# Fitting a minibinder to a RelE-family toxin

A glutamine projects from a helix of the target, a RelE-family toxin from a Lachnospiraceae toxin-antitoxin system, and offers a binder both an amide for hydrogen bonding and a short carbon stem to lean on. Our 65-residue minibinder lays its third helix across this residue, while its first helix meets a neighboring helix of the toxin.

Target sequence: MEYSNFSYYLTDCAQNDLANIVEYIDRELCNRDAAISFIQHFEKEMENLCKFPNIGSRLNNIYLKRNDICKVTVKNYIVYYFVEKRKNMIVVVRIGHSLQNQDNLLK

Starting binder sequence: ESLFEAVRRAVASPERARREIMEMARNASSLEEKFRARLRAVVVLKLTFSREDREVLAEVERILA

Computed backbone of the complex, before any changes:
Amino acid sequence: MEYSNFSYYLTDCAQNDLANIVEYIDRELCNRDAAISFIQHFEKEMENLCKFPNIGSRLNNIYLKRNDICKVTVKNYIVYYFVEKRKNMIVVVRIGHSLQNQDNLLK
Amino acid sequence: ESLFEAVRRAVASPERARREIMEMARNASSLEEKFRARLRAVVVLKLTFSREDREVLAEVERILA
Repeated sequence: MEYSNFSYYLTDCAQNDLANIVEYIDRELCNRDAAISFIQHFEKEMENLCKFPNIGSRLNNIYLKRNDICKVTVKNYIVYYFVEKRKNMIVVVRIGHSLQNQDNLLK
Repeated sequence: ESLFEAVRRAVASPERARREIMEMARNASSLEEKFRARLRAVVVLKLTFSREDREVLAEVERILA
């Protein structure tokens, strides 16, 4: 019974990141089913994160002013977020491929 | 309700999806409602991506601006 009642949100940048990933899988990788599947996995992971907001890993973050950015993985992508406990909110700030330079993505 | 379900419906009926997204944008008044409308538009319409979808996305951005 260790179940929270958070909601998740994406910043405008994160919304664009999600949409661009979906378009990339659909069009560049020519795999619509994988693009739709990614959306499903993304939503499932966000729902899980809302139930258990402490399951992500904290970043060692020498290039950002915030020290509370966390990450979770969805397929080959990393979802970067922070937890606003006062509002029961998870705020996704960026989504990037696991091979991307983390510092460039989050700056 | 969910993006996954919205995408599945949009693939099955793109015209209905475009109308639903426009309606969400026109009725959005709170920051929460605008967030949901924009997210739906930018993700769902990317998968159907016709000339009509580009026009709808542009109009949604104008309405929510």

Every structure and every effect on binding described here is computed, not measured. Each mutant is compared with the parent, the best design up to that point.

## Leu39Tyr

Binder Leu39, in the third helix, rests against that glutamine, target Gln15, and hydrogen-bonds to it through the main chain. Tyrosine here is strongly disfavored by the calculation. The mutant cannot be placed reliably on the target, so there are no new contacts to read, but the ring is probably too large for the space.

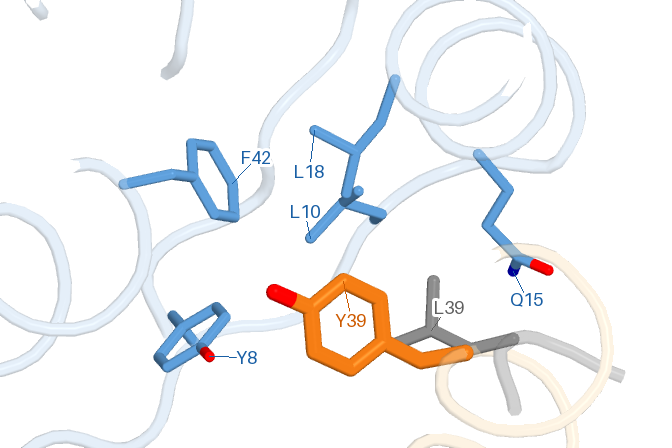
Leu39Tyr, with the old side chain in gray, the new one in orange, and target Tyr8, Leu10, Gln15, Leu18 and Phe42 in blue. Dashes in these pictures mark polar contacts in a single prediction; the description keeps to bonds found in a majority of the models.

## Phe4Thr

In the binder's first helix, Phe4 lies against target Ile36 and Gln40, its backbone bonded to Glu43. The calculation favors threonine, and this mutant becomes the parent. Thr4 gives up Ile36 but adds hydrogen bonds to target Glu43 and the backbone of Gln40. A small hydroxyl-bearing residue seems to suit this polar spot better than a ring.

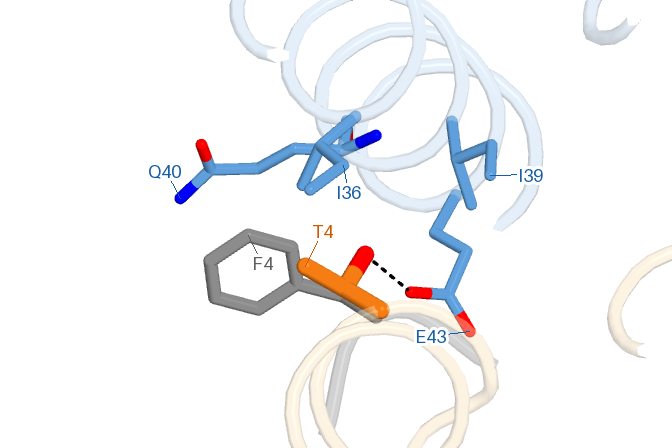
Phe4Thr beside target Ile36, Ile39, Gln40 and Glu43.

## Phe35Arg

Phe35, on the binder's third helix, covers target Gln15 and the strand residues Tyr9 and Leu10. Arginine is favored and is carried forward. It leaves Leu10, stays against Tyr9 while hydrogen-bonding to it, and bonds to Gln15 through its backbone. Elsewhere, binder Arg8 gains a hydrogen bond to target Gln40, and binder Arg38 one to the backbone of target Asp12, so the benefit may be spread across the interface.

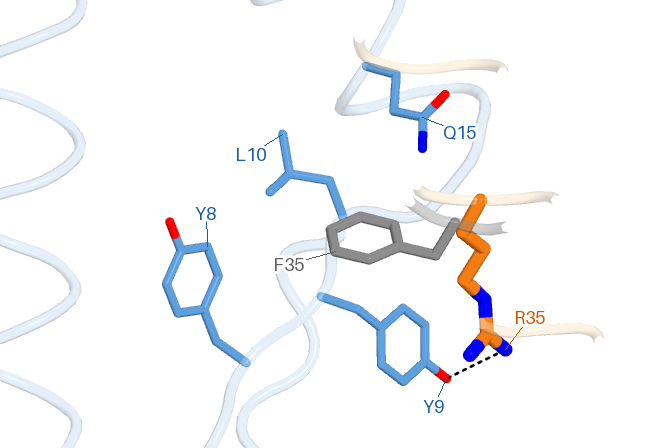
Phe35Arg with target Tyr8, Tyr9, Leu10 and Gln15.

## Arg35Val

Valine now replaces the binder arginine that engages target Tyr9 and Gln15. This mutant is heavily disfavored. Val35 still touches Tyr9, but the hydrogen bonds at this position disappear, as does the one from binder Arg8 to target Gln40. A short, branched side chain has no polar tip to offer and probably seats the helix less well.

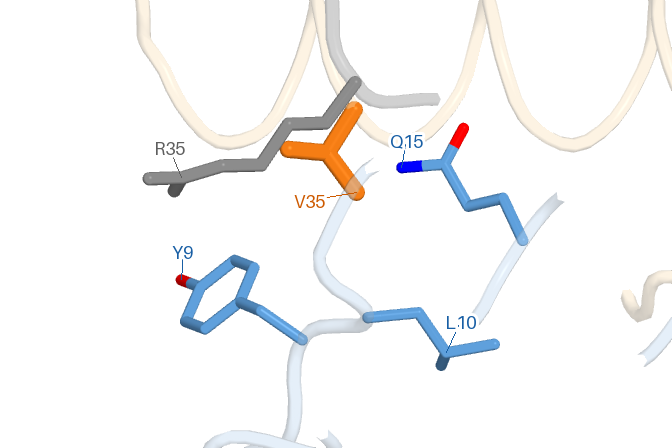
Arg35Val near target Tyr9, Leu10 and Gln15.

## Leu39Val

Binder Leu39, lying on target Gln15, is shortened to valine. The calculation disfavors the change. Val39 keeps the same contacts, although binder Arg35 loses its backbone bond to Gln15. Valine's modest helix propensity may disturb the local geometry, but the contacts at position 39 do not explain the result.

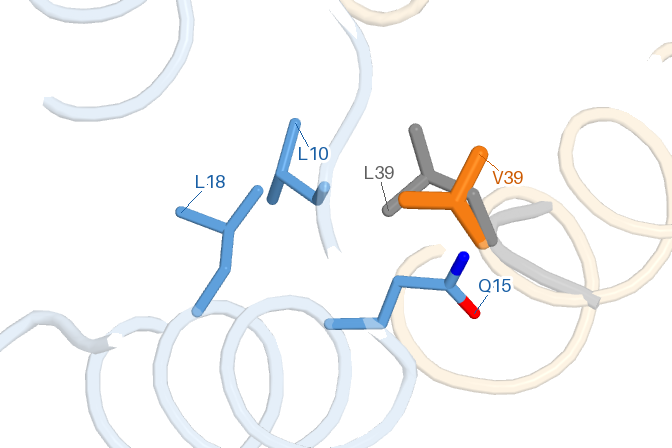
Leu39Val facing target Leu10, Gln15 and Leu18.

## Thr48Leu/Phe49Gly

Thr48 ends the binder's third helix without a lasting target contact, and Phe49, in the following loop, only grazes target Glu23. The double mutant is favored and takes over as the parent. Neither new residue holds on to the target, while binder Arg8 loses its bond to target Gln40 and binder Lys46 its packing against Glu23. The contacts therefore do not account for the gain. Leucine may stabilize the helix and glycine ease the turn out of it, but their contributions cannot be separated.

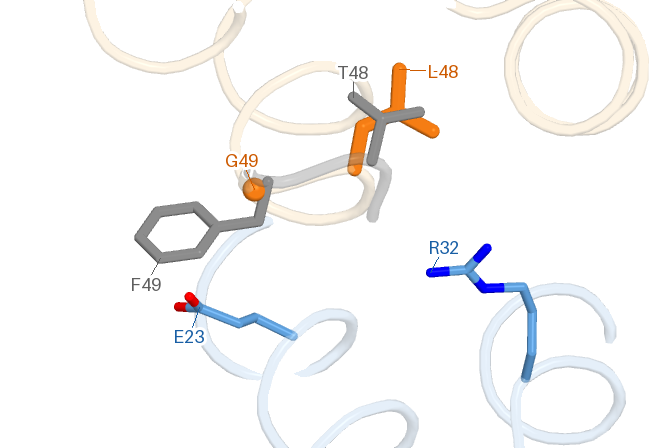
Thr48Leu/Phe49Gly with target Glu23 and Arg32.

## Leu3Tyr/Val7Met

On the binder's first helix, Leu3 touches target Ile39 and bonds through its backbone to Glu43, while Val7 meets target Ile36 and Ile39. Enlarging both is disfavored by a wide margin. Met7 keeps the valine's partners, but Tyr3 lies against Glu43 instead of Ile39, and binder Thr4 no longer rests on target Gln40. The added bulk may unseat this helix, though either mutation could be responsible.

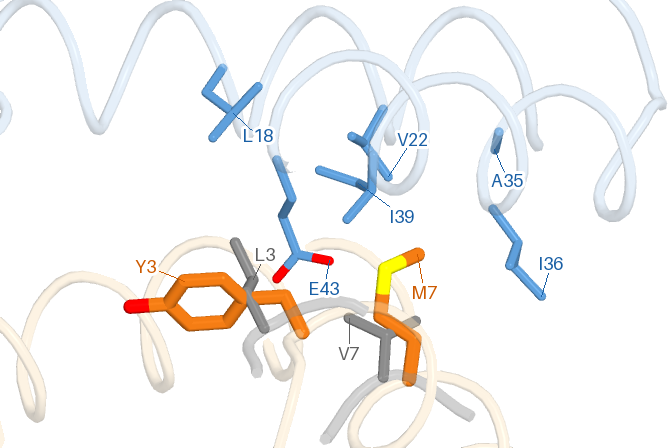
Leu3Tyr/Val7Met among target Leu18, Val22, Ala35, Ile36, Ile39 and Glu43.

## Arg35Asn/Val43Tyr

In this parent, binder Arg35 contacts target Tyr9 and Gln15, and binder Val43 fits against target Leu18 and Ala19. The calculation strongly disfavors the pair, and no dependable model of the complex emerges. Tyrosine could crowd the patch that valine occupies, asparagine could be too short to stand in for arginine, or both.

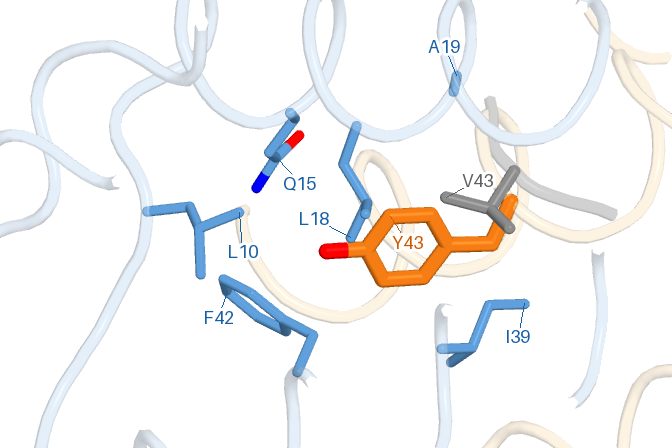
Val43Tyr, with the mutant laid onto the parent's pose, near target Leu10, Gln15, Leu18, Ala19, Ile39 and Phe42.

## Leu39Ile

The binder leucine against target Gln15 is exchanged for its isomer. The calculation is indifferent, so leucine stays. Ile39 preserves the Gln15 contacts and also reaches target Leu10, and binder Lys46 settles back against target Glu23. The extra reach may offset a cost of the branching that isoleucine shares with valine.

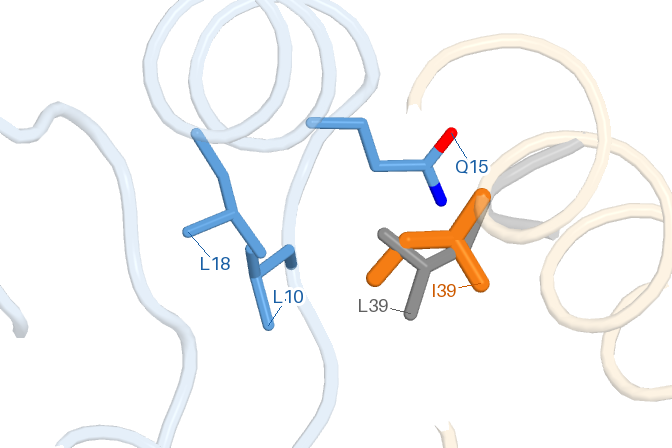
Leu39Ile alongside target Leu10, Gln15 and Leu18.

## Lys46Glu

Late in the third helix, binder Lys46 hydrogen-bonds to target Asn20 and forms a salt bridge with Glu23. Reversing its charge is neither favored nor disfavored, and the parent stands. Glu46 loses those interactions and brings a like charge near Glu23, while its backbone bonds to target Arg27. The salt bridge may be worth little, as is common where water competes for the charges.

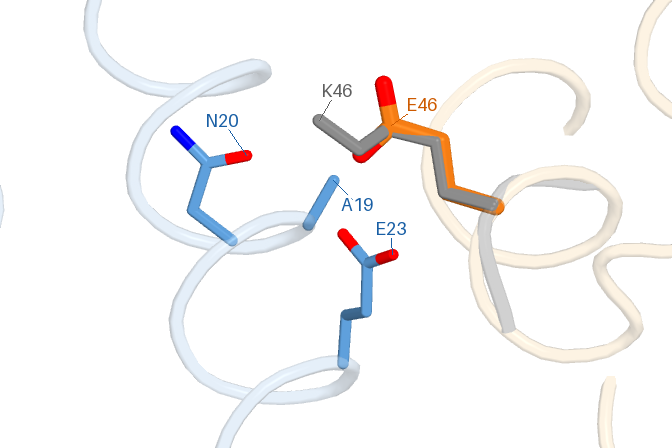
Lys46Glu opposite target Ala19, Asn20 and Glu23.

## Arg35Met/Lys46Gly

These mutations remove the positive charges of binder Arg35, by target Tyr9 and Gln15, and binder Lys46, by target Asn20 and Glu23. The mutant comes out about level with the parent and is not kept. Met35 retains the backbone bond to Gln15, Gly46 makes one to target Arg27, and binder Glu32 now leans on Tyr9. Unless the mutations offset each other, a long, flexible side chain at position 35 may matter more than its charge.

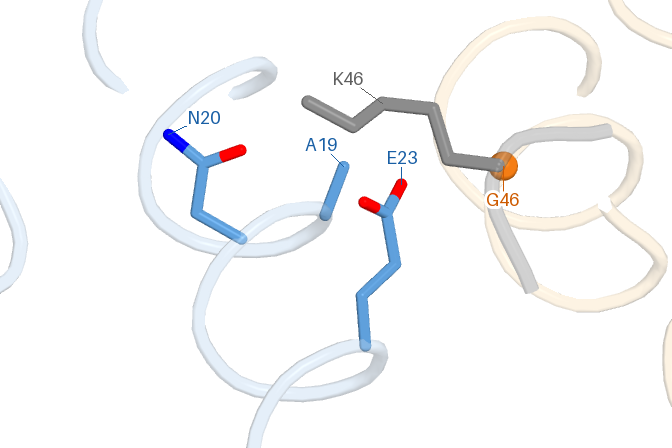
The Lys46Gly mutation with target Ala19, Asn20 and Glu23.

## Arg38Lys

From the third helix, binder Arg38 lies along target Asp12 and Gln15, forms a salt bridge with Asp12, and hydrogen-bonds to Gln15, Asn16 and the Asp12 backbone. Lysine makes little difference to the calculation, and arginine is retained. Lys38 keeps only the salt bridge, and binder Leu39 loses its backbone bond to Gln15. This suggests that the charge pairing counts for more than the surrounding hydrogen bonds.

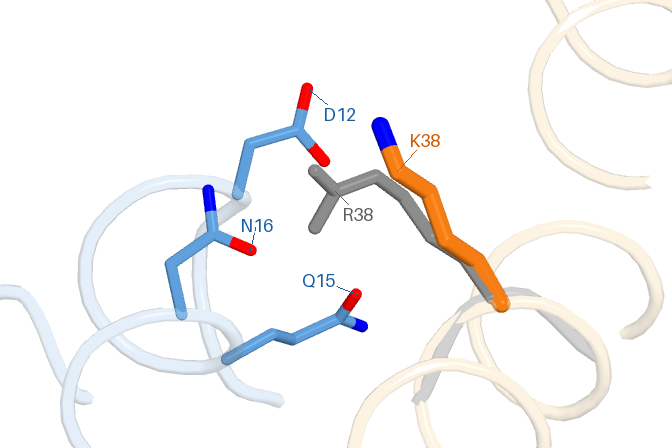
Arg38Lys next to target Asp12, Gln15 and Asn16.

## Val42Asp

Binder Val42, a turn further along, sits against target Gln15 and Ala19. Aspartate is disfavored. It merely brushes Gln15, Asn16 and Ala19, while binder Arg35 loses its bond to Gln15 and binder Arg38 part of its hold on target Asp12. A carboxylate is probably costly to bury against an alanine methyl group, and the disturbance appears to travel along the helix.

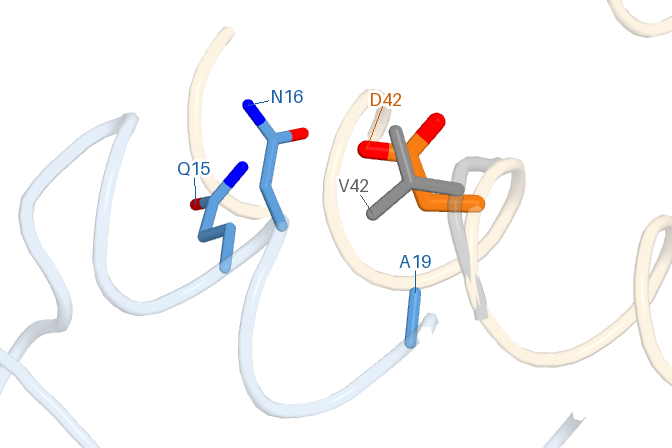
Val42Asp across from target Gln15, Asn16 and Ala19.

## Leu39Gly

Here binder Leu39 loses the whole side chain that rests on target Gln15. The calculation shows no real preference, and the parent is unchanged. Gly39 still makes the backbone bond, though neither it nor binder Arg38 nestles against Gln15. Filling this space is evidently optional, so lost bulk alone is unlikely to explain the valine result, which comes from an earlier parent.

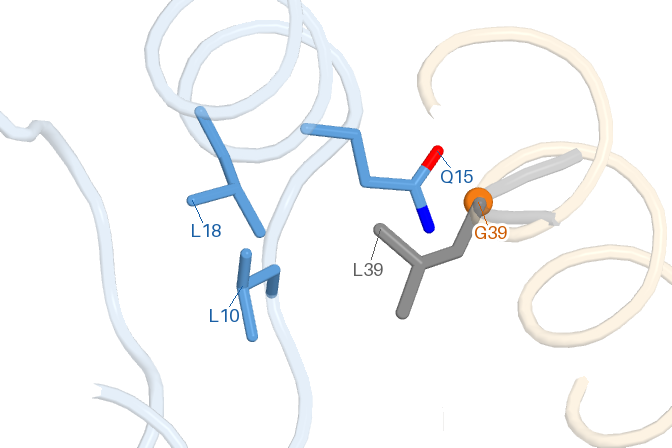
Leu39Gly with target Leu10, Gln15 and Leu18.

## Arg38Pro

Proline replaces binder Arg38, the partner of target Asp12, Gln15 and Asn16. The mutation is disfavored by the calculation. Pro38 makes only glancing contact with Gln15, the salt bridge is gone, and binder Arg35 and Leu39 lose their backbone bonds to Gln15, although Leu39 picks up target Leu10. Both the missing charge and proline's distortion of the helix are plausible causes.

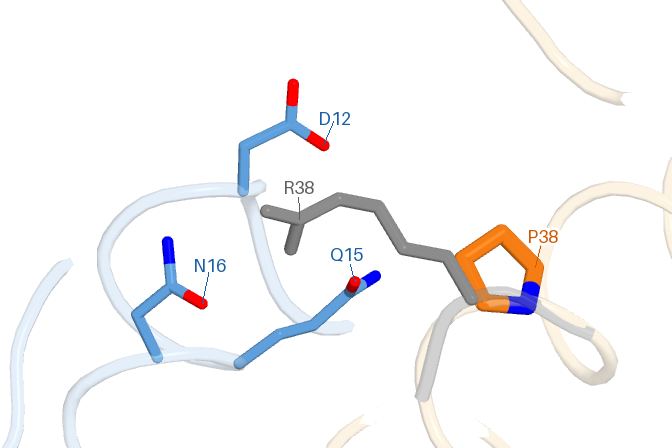
Arg38Pro by target Asp12, Gln15 and Asn16.

## Leu3Val/Leu47Phe

Binder Leu3 meets target Ile39 and Glu43, while binder Leu47, near the end of the third helix, touches target Val22 and Asp26 and bonds through its backbone to Arg32. Together the mutations are about neutral and are not adopted. Val3 adds packing against Glu43. Phe47 loses the backbone bond but spreads onto target Arg32 and Ile36, as binder Val11 parts from Arg32. The gains and losses may simply cancel.

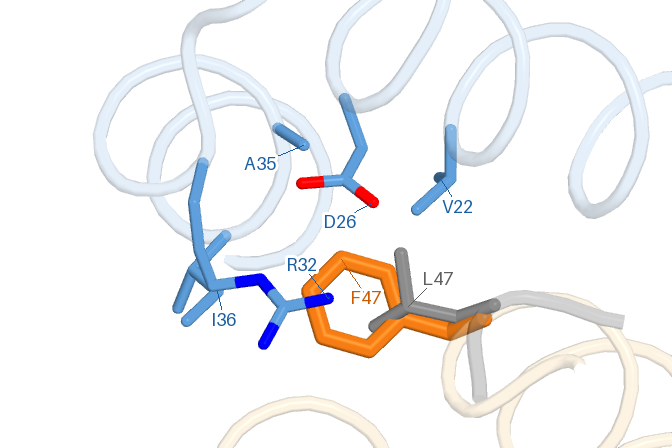
The Leu47Phe mutation amid target Val22, Asp26, Arg32, Ala35 and Ile36.

## Leu3Val

This mutant changes only binder Leu3, which lies on target Ile39. The calculation rates it much like the parent, which stays. Val3 keeps both the Ile39 contact and the backbone bond to target Glu43, so a smaller aliphatic residue seems sufficient. By comparison, Leu47Phe adds little to the preceding pair.

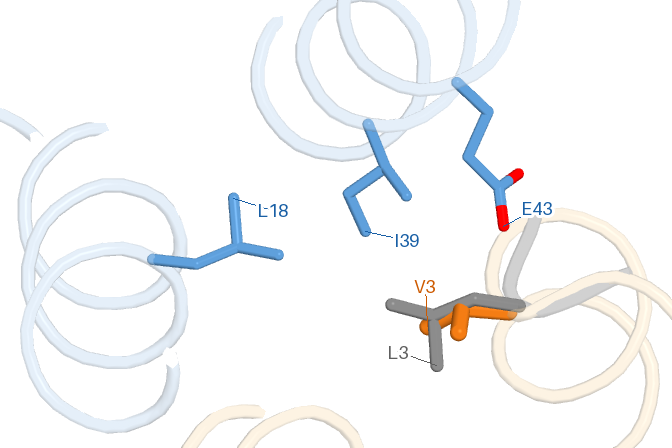
Leu3Val near target Leu18, Ile39 and Glu43.

## Lys46Arg

Arginine takes the place of binder Lys46, which pairs with target Asn20 and Glu23. Neither residue is appreciably favored, and lysine remains. Arg46 preserves the hydrogen bond and salt bridge and also lies against target Ala19 and Asn20. As with glutamate and glycine, the side chain here appears to have little influence.

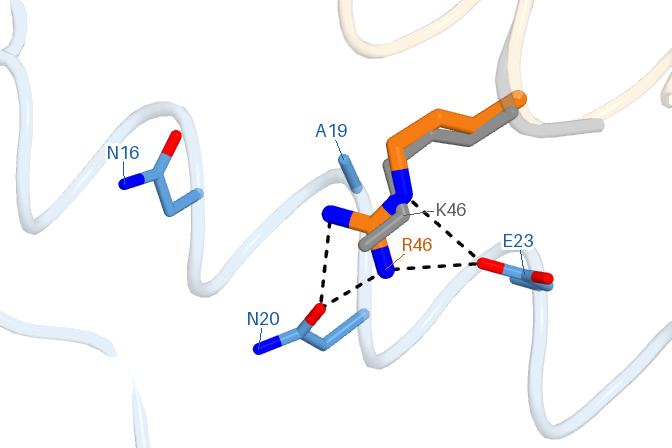
Lys46Arg with target Asn16, Ala19, Asn20 and Glu23.

## The final design and what the target wants

The best design is Phe4Thr/Phe35Arg/Thr48Leu/Phe49Gly. The calculation strongly favors it over the start and predicts its interface with confidence.

Final binder sequence: ESLTEAVRRAVASPERARREIMEMARNASSLEEKRRARLRAVVVLKLLGSREDREVLAEVERILA

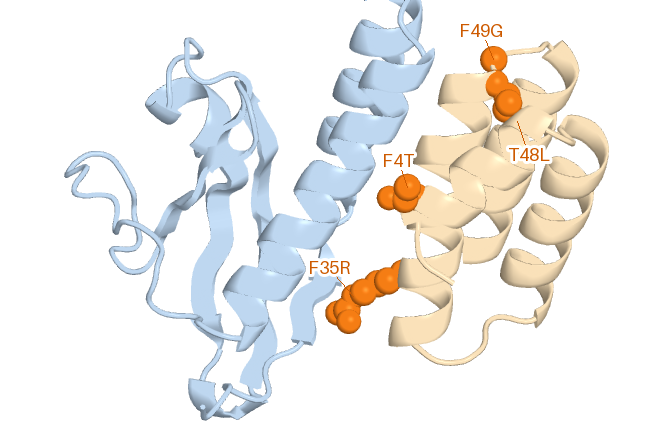
The whole final complex, with the target in pale blue, the binder in pale orange, and side chains that differ from the start as orange spheres.

The predictions favor a third helix seated closely over target Gln15, with long side chains reaching to either side. Binder position 35 does well with arginine against target Tyr9, better than with phenylalanine and far better than with valine, and methionine is tolerated in a double mutant. Position 38 is best served by a positive charge, arginine or lysine, for target Asp12. Compact nonpolar residues at binder positions 42 and 43 cover target Gln15, Leu18 and Ala19, and leucine or phenylalanine at 47 covers target Val22.

On the binder's first helix, the preferred arrangement has modest aliphatic residues at positions 3 and 7 against the target's Ile36 and Ile39 patch, and threonine at 4 bonding to target Gln40 and Glu43. Binder Leu48 and Gly49 are favored as a pair despite making no lasting contact, and position 46 is permissive.

The calculation argues against aspartate at binder position 42, proline at 38, and valine or especially tyrosine at 39, where leucine, isoleucine and glycine are all acceptable. Tyrosine at 3 or 43 also deserves caution, although each appears only in a double mutant. Overall, the predictions favor small or medium nonpolar side chains where the helices meet, flanked by polar ones matched to their partners on the toxin.